The target is the N-terminal domain of a eukaryotic NifU-like protein of the NIF iron-sulfur cluster assembly system, and the binder is an antibody Fv with a heavy and a light chain, each numbered sequentially from its first residue.

Target sequence: RLYHENVIDHYENPRNVGAMDKNAKDVGTGLVGAPACGDVMKLQIQVDENGTIVDSKFKTFGCGSAIASSSVATEWLKGKSVEDCLKIKNTDIASHLKLPPVKLHCSMLAEDAIKAAISDYKRKQ

Starting binder sequence: VH: EVQLEESGPELVKPGASVKISCKASGYTYYSYLINWLRQKPGQGLEWIGWVNPWLDHDNEKFKDKATLTADTSSSIVYMHLSSLTSDDNAVYFCTRTTKDFGFLYWGEGTLLTVSS VL: DILMTQTPLSLPVSLGDQASISCRSSQSLLESHGRTRREWYLQKPGQSPTLLIYKESNRKSGVPDRFSGSGSGTDFTLKISRVEAEDLGVYYCFQWVRLTVTFGAGTKLEVK

Folding the sequences together gives this model.
């Protein structure tokens, strides 16, 4: 199977791999996945006092499409408000990466991770 | 061949802590999840959580009882149990998740006895 | 929370009988992406559990064809067409949905 060059780029050069302190009040953590099909995605956001994402990190256990989706998501979150991040859809990620139909669940996990991270952040406020 | 070697039986006093280990041979550590389960005498299986070097997730019931960690350099996974009481008397299993099967490989179990 | 109800909890049989064990989830076993794992395990006394059925109906290599699994909606079932002495023990149903593992309470299959 040939991946689009955007998948290969984000897989081989993933942006924002790392972790944040999940207990910090300004950090939201989303842990999502389907271990039964081999994908687990952790995505974290750091939010400033104005509600703006100033940093985002991920650690993803899964296939290249899952890693690429996480990488893209973390790049797109930076500089957006928490509210604007909820407008990011899996279809946007999938279109950017040109994901084949059998890999669309990877972009869906990324959207779910964003929502979970925001929910966790809001719960701490 | 994948083998999961658990640490031996533990006899401890109430209020103590214990660290149970699971050494996994023959696997690429970050490609798999190790689960911890317990089984009290005469009872069923309870899921405690899963861990690898990057990720962990605990059953909410055990969040204040168990801490799961992984050491990539030794391929050993640990479960730290705190504030032990007789309610923690059980056999504790480690098991490995695979992409095709939930729990194919199991440790032999670690018997924990908290004496009153 | 997802609850698993396994029935019966005790199943006394005569050798050669058919046995049937059921599990029901309080919620659909299908997650939004169709990625739910349903399995059956057998535990004999003093041993670790062993996998019998994965993905609802597939027998693990080495499991006799007298074992069969099926599922529909929130329910899934293990059947043993002719119980043999080696089949005695405690059977557990299993599900893995998203990040969470859940077991049924167990069914003790024993001789009458």
């Amino acid at each position: 199977r040939l991946y689009h060059e955007n998948v290969i780029d984000h897989y081989e050069n993933p942006r924002n791999v790392g972790a944040m302190d999940k207990n910090a009040k300004d950090v939201g953590t989303g842990l999502v996945g389907a271990p039964a099909c081999g994908d687990v995605m952790k995505l974290q956001i750091q939010v400033d006092e104005n509600g703006t994402i100033v940093d985002s990190k991920f650690k993803t256990f899964g296939c290249g499409s899952a890693i690429a989706s996480s990488s893209v998501a973390t790049e797109w979150l930076k500089g957006k408000s928490v509210e604007d991040c909820l407008k990011i859809k899996n279809t946007d990620i999938a279109s950017h990466l040109k994901l084949p139909p059998v890999k669309l669940h990877c972009s869906m996990l990324a959207e779910d991770a964003i929502k979970a991270a925001i929910s966790d952040y809001k719960r701490k406020q | 061949e994948v083998q999961l070697e658990e640490s031996g039986p533990e006899l401890v006093k109430p209020g103590a802590s214990v660290k149970i280990s699971c050494k996994a041979s023959g696997y690429t550590y970050y490609s798999y999840l190790i689960n911890w389960l317990r089984q009290k005498p005469g009872q069923g299986l309870e899921w405690i959580g899963w861990v690898n070097p990057w990720l962990d997730h605990d059953n909410e019931k055990f969040k204040d009882k168990a801490t799961l960690t992984a050491d990539t350099s030794s391929s050993i996974v640990y479960m730290h149990l705190s504030s032990l009481t007789s309610d923690d008397n059980a056999v504790y299993f480690c098991t490995r998740t695979t992409k095709d099967f939930g729990f194919l490989y199991w440790g032999e179990g670690t018997l924990l006895t908290v004496s009153s | 929370d997802i609850l698993m109800t396994q029935t019966p909890l005790s199943l006394p049989v005569s050798l050669g009988d058919q046995a049937s064990i059921s599990c029901r989830s309080s919620q659909s076993l299908l997650e939004s992406h169709g990625r739910t794992r349903r399995e059956w395990y057998l535990q004999k006394p003093g041993q670790s559990p062993t996998l019998l059925i994965y993905k609802e109906s597939n027998r693990k290599s080495g499991v006799p064809d007298r074992f069969s699994g099926s599922g529909s909606g929130t329910d899934f079932t293990l059947k043993i067409s002719r119980v043999e002495a080696e089949d005695l023990g405690v059977y557990y149903c299993f599900q893995w949905v998203r990040l969470t593992v859940t077991f049924g309470a167990g069914t003790k299959l024993e001789v009458k």

Both the structures and the changes in binding described here are computed; nothing has been measured. The baseline is always the best design so far, beginning with the starting binder.

State whether this variant is favourable or unfavourable for binding: heavy tyrosine 32 to methionine with heavy leucine 33 to serine, both in CDR-H1.

Prediction: unfavourable, so the baseline stays. In the baseline, heavy Leu33 packs against target Pro35, while heavy Tyr32 only grazes target Phe61. The model finds no dependable placement for the variant, so its new contacts can't be read. One plausible inference is that serine, small and polar, gives Pro35 less greasy surface than leucine did.

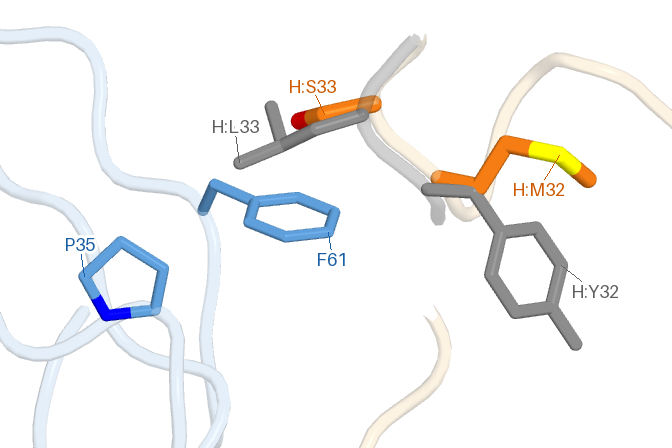
Heavy tyrosine 32 to methionine and leucine 33 to serine, laid onto the earlier pose near target Pro35 and Phe61, with old side chains gray, new ones orange and target residues blue. Dashes in these pictures mark polar contacts in a single prediction; the text counts only contacts that most of the models share.

The same two positions change again: heavy tyrosine 32 to leucine and heavy leucine 33 to aspartate. After these edits, does the binder bind the target more or less avidly?

Prediction: less avidly, and the baseline is kept. The residues at stake are the same, heavy Leu33 against target Pro35 and heavy Tyr32 at the edge of target Phe61. Again the variant has no trustworthy pose. Aspartate's charge is probably a poor exchange for leucine beside a nonpolar proline, though the two edits can't be separated.

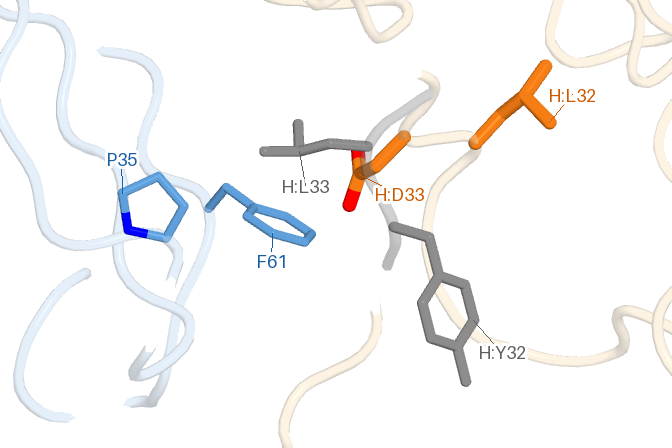
Heavy tyrosine 32 to leucine and leucine 33 to aspartate, laid onto the earlier pose near target Pro35 and Phe61.

I'm sorry to bother you, but could you say whether this light-chain variant is a favourable change for binding the target: histidine 33 to lysine and arginine 35 to serine in CDR-L1, with leucine 99 to tyrosine in CDR-L3?

Prediction: no, unfavourable; none of the edits is carried forward. In the baseline, light His33 packs on target Met108, light Arg35 on target Ala34 and Cys37, and light Leu99 on target Leu31 and Val32. The variant can't be placed reliably, so which loss matters most is unknown. Serine's much shorter side chain may simply reach less of the target than arginine's.

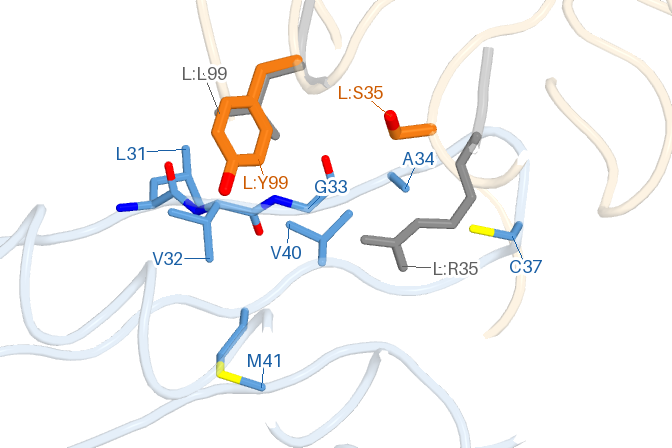
Light arginine 35 to serine and leucine 99 to tyrosine, laid onto the earlier pose among target residues including Leu31, Val32, Ala34 and Cys37.

Is the effect on affinity positive, negative, or null when heavy tryptophan 54 in CDR-H2 becomes aspartate, light serine 32 in CDR-L1 becomes tyrosine, and light arginine 98 in CDR-L3 becomes glycine?

Prediction: positive, by a large margin, and all three edits join the baseline. Heavy Trp54 packed on target Lys59; Asp54 still does, and adds a salt bridge to it and a backbone hydrogen bond to target Lys42. Light Tyr32 now packs on target His105 and Met108, where serine had no steady contact. Light residue 98 has only glancing contacts before and after. Heavy Leu33 loses its packing on target Pro35. The new pairing of opposite charges probably helps, but the edits came together.

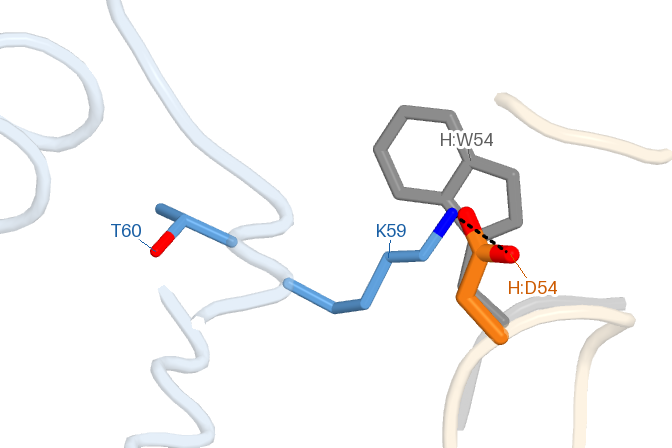
Heavy tryptophan 54 to aspartate, beside target Lys59 and Thr60.

Relative to the baseline, would this heavy-chain variant be expected to raise or lower binding to the target: tyrosine 30 to phenylalanine and tyrosine 32 to asparagine in CDR-H1, with tryptophan 50 to isoleucine in CDR-H2?

Prediction: lower it, and by a lot; the baseline is unchanged. Heavy Trp50 packs on target Leu31 and Val40, whereas Tyr32 only brushes target Phe61 and Tyr30 has no steady contact. No confident placement emerges for the variant. Isoleucine is also nonpolar but much smaller than tryptophan, so lost surface at position 50 is a reasonable suspicion, not an isolated cause.

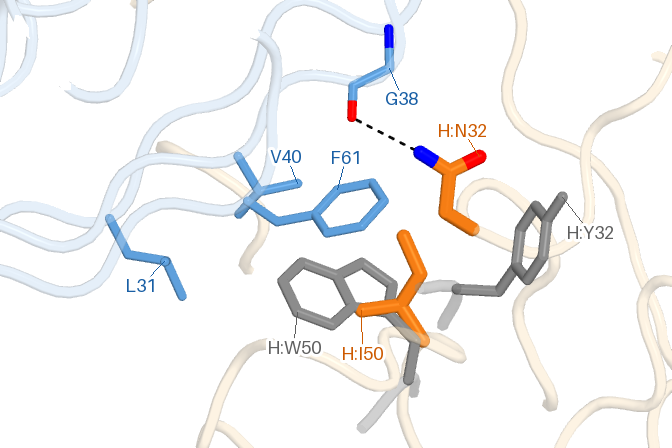
Heavy tyrosine 32 to asparagine and tryptophan 50 to isoleucine, near target Leu31, Gly38, Val40 and Phe61.

State whether the next variant is favourable or unfavourable for binding: heavy tyrosine 30 to isoleucine in CDR-H1, heavy lysine 99 to valine in CDR-H3, and light tyrosine 32 to tryptophan in CDR-L1.

Prediction: unfavourable, so light Tyr32 and the other baseline residues remain. Light Tyr32 packs on target His105 and Met108; tryptophan keeps only Met108. Heavy Val99 gains a light touch on target Cys37 and Gly38, and heavy residue 30 has no steady contact either way. The larger aromatic ring evidently doesn't bring wider contact here, which may be part of the cost.

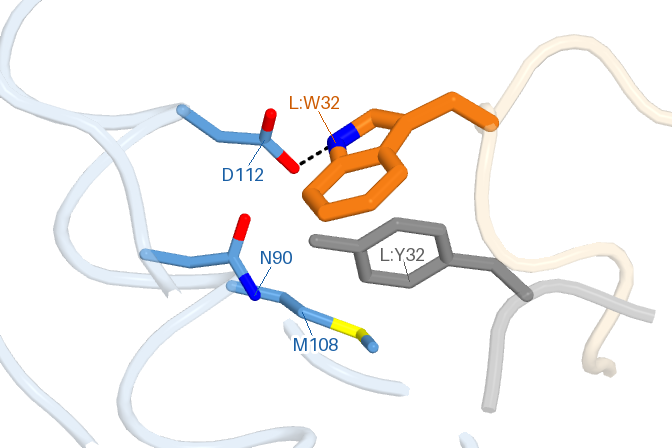
Light tyrosine 32 to tryptophan near target Asn90, Met108 and Asp112, with the old binder laid onto the new pose.

After light glutamate 31 to serine and arginine 35 to aspartate in CDR-L1, and light tryptophan 96 to tyrosine in CDR-L3, does the binder bind the target more or less avidly?

Prediction: less avidly, and the baseline stands. Light Trp96 packs on target Pro35, while Tyr96 packs on Ala36 and Cys37 instead. Light Ser31 just touches Cys37, and Asp35 loses arginine's slight contact with target Val102. The pose shifts, bringing heavy Leu33 and Trp50 onto Pro35 and heavy Thr97 onto Ala36. With contacts gained as well as lost, the contact picture doesn't explain the poorer result.

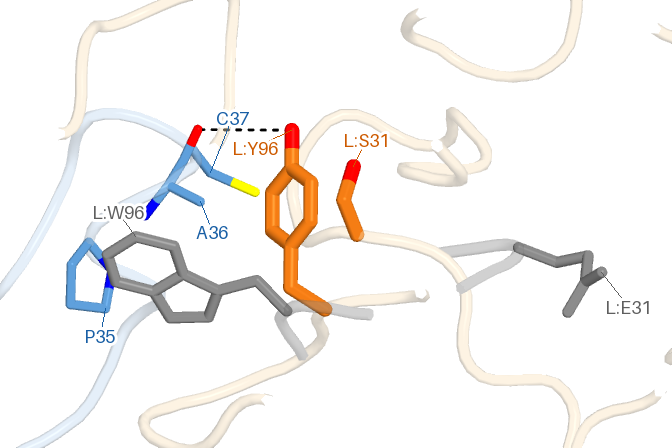
Light glutamate 31 to serine and tryptophan 96 to tyrosine, near target Pro35, Ala36 and Cys37.

I'm sorry to bother you again, but could you say whether heavy leucine 55 to tyrosine with heavy aspartate 56 to phenylalanine, both in CDR-H2, is a favourable change for binding the target?

Prediction: no, strongly unfavourable; both original residues stay. Heavy Leu55 packs on target Val40, Lys42, Lys59 and Phe61, a broad set of contacts for one side chain, while heavy Asp56 lightly touches target Lys22 and Leu31. The model cannot place the variant with confidence. Perhaps the bulkier tyrosine doesn't fit where leucine did, but the phenylalanine may share the blame.

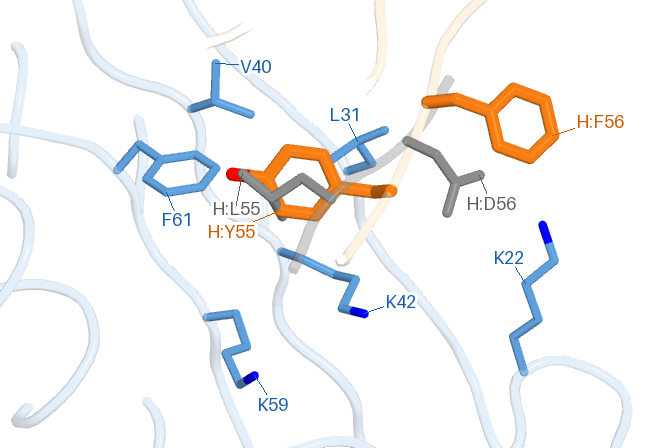
Heavy leucine 55 to tyrosine and aspartate 56 to phenylalanine, near target Lys22, Leu31, Val40, Lys42, Lys59 and Phe61.

Is the effect on affinity positive, negative, or null when heavy tyrosine 29 in CDR-H1 becomes phenylalanine and heavy threonine 97 in CDR-H3 becomes tyrosine?

Prediction: positive, and both edits enter the baseline. Heavy Tyr97 packs on target Ala36, where threonine had no steady contact. Elsewhere, heavy Leu33 and Trp50 now pack on target Pro35, and heavy Lys99 on target Cys37. Residue 29 has no steady contact before or after. Tyrosine's larger aromatic surface probably helps at position 97, although the pair was not tested separately.

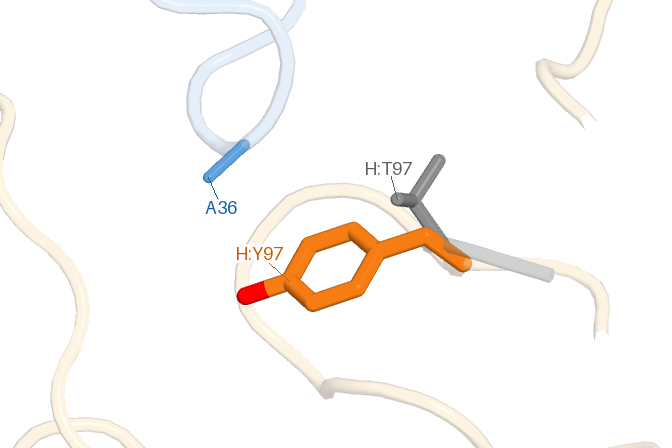
Heavy threonine 97 to tyrosine, beside target Ala36.

Relative to the baseline, would this heavy-chain variant be expected to raise or lower binding to the target: asparagine 52 to valine in CDR-H2, with lysine 99 to aspartate and aspartate 100 to lysine in CDR-H3?

Prediction: lower it; the baseline is kept. Val52 packs on target Phe61, which asparagine only grazed. Against that, Asp99 merely touches target Ala36 where lysine packed on Cys37, and the backbone hydrogen bond between residue 100 and Ala36 disappears. Two salt bridges also go, heavy Asp54 with target Lys59 and light Arg35 with target Asp39. Losing those charge pairs probably outweighs the added nonpolar contact.

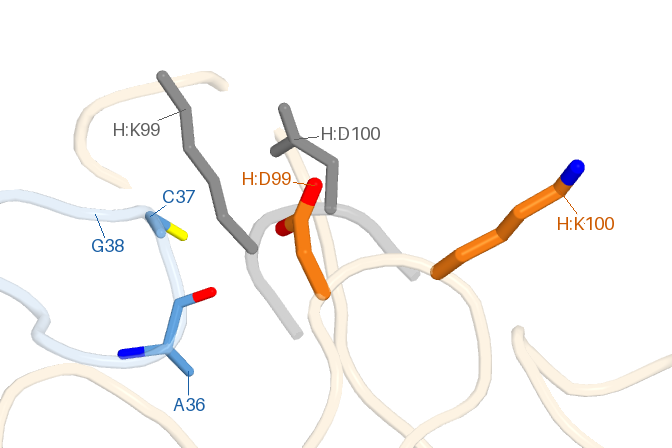
Heavy lysine 99 to aspartate and aspartate 100 to lysine, near target Ala36, Cys37 and Gly38.

State whether this variant is favourable or unfavourable for binding: heavy leucine 55 to alanine in CDR-H2, light arginine 35 to lysine in CDR-L1, and light leucine 99 to tyrosine in CDR-L3.

Prediction: very unfavourable, and nothing is carried forward. Three well-engaged residues change at once: heavy Leu55 packs on target Val40, Lys42 and Lys59; light Arg35 packs on Ala34, Cys37 and His105 and pairs with Asp39; light Leu99 packs on Leu31, Val32 and Pro35. The variant has no reliable pose. Alanine offers far less nonpolar surface than leucine, a likely but unproven contributor.

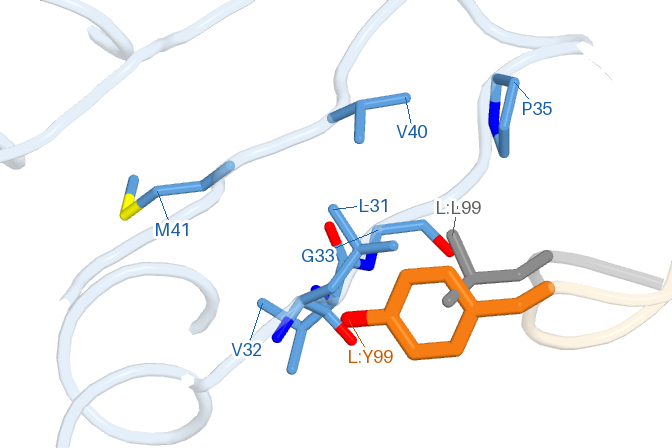
Light leucine 99 to tyrosine, laid onto the earlier pose among target residues including Leu31, Val32 and Pro35.

After light glutamate 31 to histidine in CDR-L1 and light tryptophan 96 to asparagine in CDR-L3, does the binder bind the target more or less avidly?

Prediction: less avidly, leaving the baseline as it was. Light His31 gains packing on target Cys37, where glutamate had no steady contact. Light Asn96 keeps Ala36 but gives up tryptophan's packing on Pro35. Light Leu99 also leaves Pro35, and light Arg35 loses its salt bridge with target Asp39. Asparagine is smaller and more polar than tryptophan, which likely suits this nonpolar patch less well.

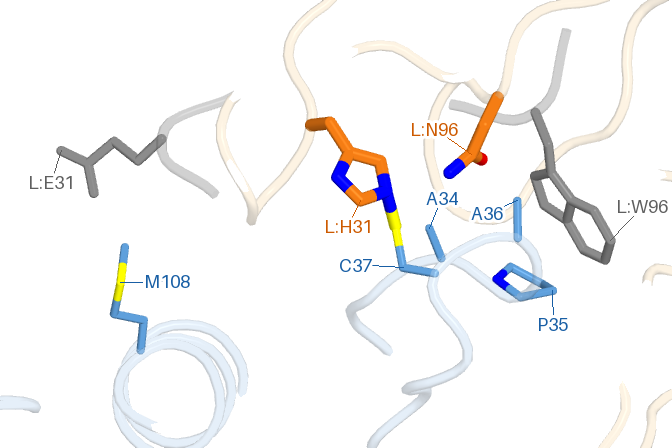
Light glutamate 31 to histidine and tryptophan 96 to asparagine, near target Ala34, Pro35, Ala36, Cys37 and Met108.

Could you say, if it isn't too much trouble, whether this heavy-chain variant is a favourable change for binding the target: tyrosine 30 to threonine and serine 31 to aspartate in CDR-H1, with threonine 98 to aspartate in CDR-H3?

Prediction: yes, favourable, and all three edits join the baseline. Yet the contacts hardly account for it. Residues 30 and 31 brush target Phe61 both before and after, residue 98 has no steady contact in either design, and light Leu99 even loses its packing on target Val32. The reason remains open, as does each edit's share.

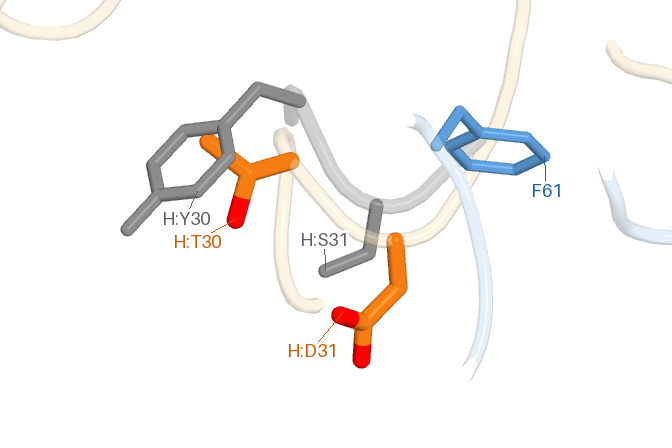
Heavy tyrosine 30 to threonine and serine 31 to aspartate, near target Phe61.

Is the effect on affinity positive, negative, or null when heavy leucine 33 in CDR-H1 becomes alanine, heavy asparagine 52 in CDR-H2 becomes valine, and light tryptophan 96 in CDR-L3 becomes asparagine?

Prediction: negative, and markedly so; the baseline holds. Heavy Leu33 packs on target Pro35 and Phe61, but Ala33 only skims Pro35 and Gly38. Light Trp96 packs on Pro35 and Ala36, while Asn96 makes only passing contacts. Heavy Val52 does pack on Phe61. Two large nonpolar side chains shrink together, and that lost surface probably costs more than valine returns.

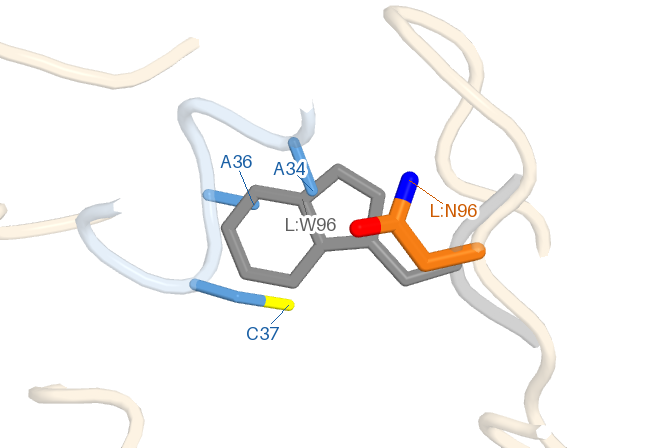
Light tryptophan 96 to asparagine near target Ala34, Ala36 and Cys37, with the old binder laid onto the new pose.

Relative to the baseline, would heavy asparagine 52 to valine and proline 53 to asparagine, both in CDR-H2, together with light tryptophan 96 to asparagine in CDR-L3, be expected to raise or lower binding to the target?

Prediction: lower it, so the baseline is retained. Heavy Val52 again packs on target Phe61, and residue 53 has no steady contact either way. Light Asn96 packs on Ala36 and its side chain hydrogen-bonds to that residue's backbone, but tryptophan's packing on Pro35 is gone. Light Leu99 leaves Pro35 too. The hydrogen bond apparently doesn't make up for the lost nonpolar contact.

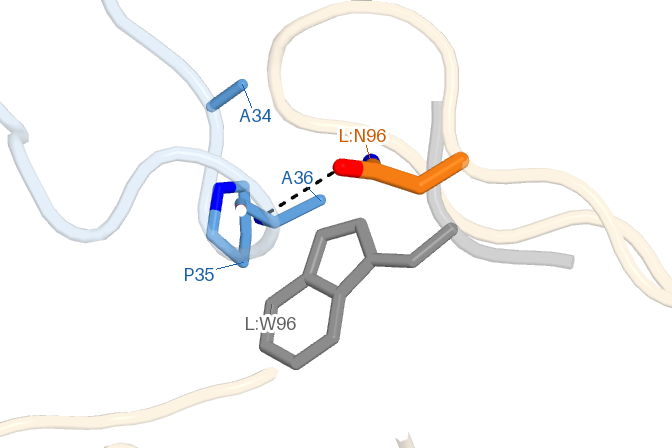
Light tryptophan 96 to asparagine, near target Ala34, Pro35 and Ala36.

The overall best is therefore the baseline that gained heavy Thr30, Asp31 and Asp98, on top of the edits accepted earlier. It is predicted to bind far better than the starting design.

Final binder sequence: VH: EVQLEESGPELVKPGASVKISCKASGYTFTDYLINWLRQKPGQGLEWIGWVNPDLDHDNEKFKDKATLTADTSSSIVYMHLSSLTSDDNAVYFCTRYDKDFGFLYWGEGTLLTVSS VL: DILMTQTPLSLPVSLGDQASISCRSSQSLLEYHGRTRREWYLQKPGQSPTLLIYKESNRKSGVPDRFSGSGSGTDFTLKISRVEAEDLGVYYCFQWVGLTVTFGAGTKLEVK

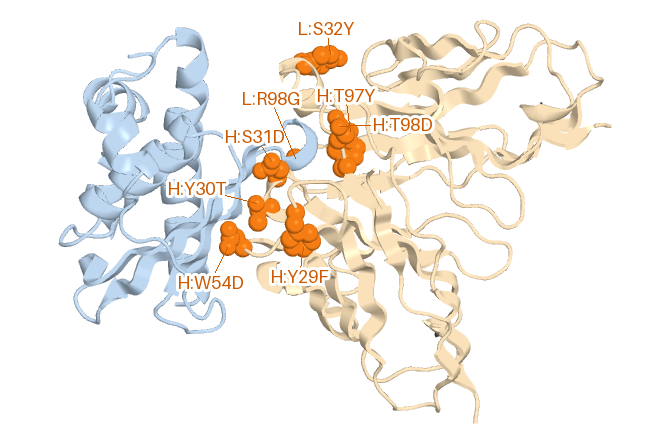
The whole final complex, with the target pale blue, the binder pale orange, and side chains that differ from the start shown as orange spheres.

What does this target want from a binder? The predictions favor nonpolar side chains over its patch around Leu31, Pro35, Ala36, Val40 and Phe61: leucine at heavy 33 and 55, tryptophan at heavy 50 and light 96, and leucine at light 99. Every variant that replaces one of these is predicted to be worse, though always alongside other edits. Tyrosine at heavy 97 appears to extend the patch over Ala36.

Around it, charge should match charge. Heavy Asp54 suits target Lys59, and light Arg35 suits target Asp39; serine, aspartate and lysine at light 35 all sit in weaker variants. Keeping heavy Lys99 and light Tyr32 also looks prudent, as the edits tried there came with losses.

Avoid shrinking the nonpolar anchors or making them polar, and don't assume that a new contact pays for a lost one: valine at heavy 52 gains Phe61 each time, yet always in a losing combination. The gain with heavy Thr30, Asp31 and Asp98 is a reminder that contacts don't explain everything.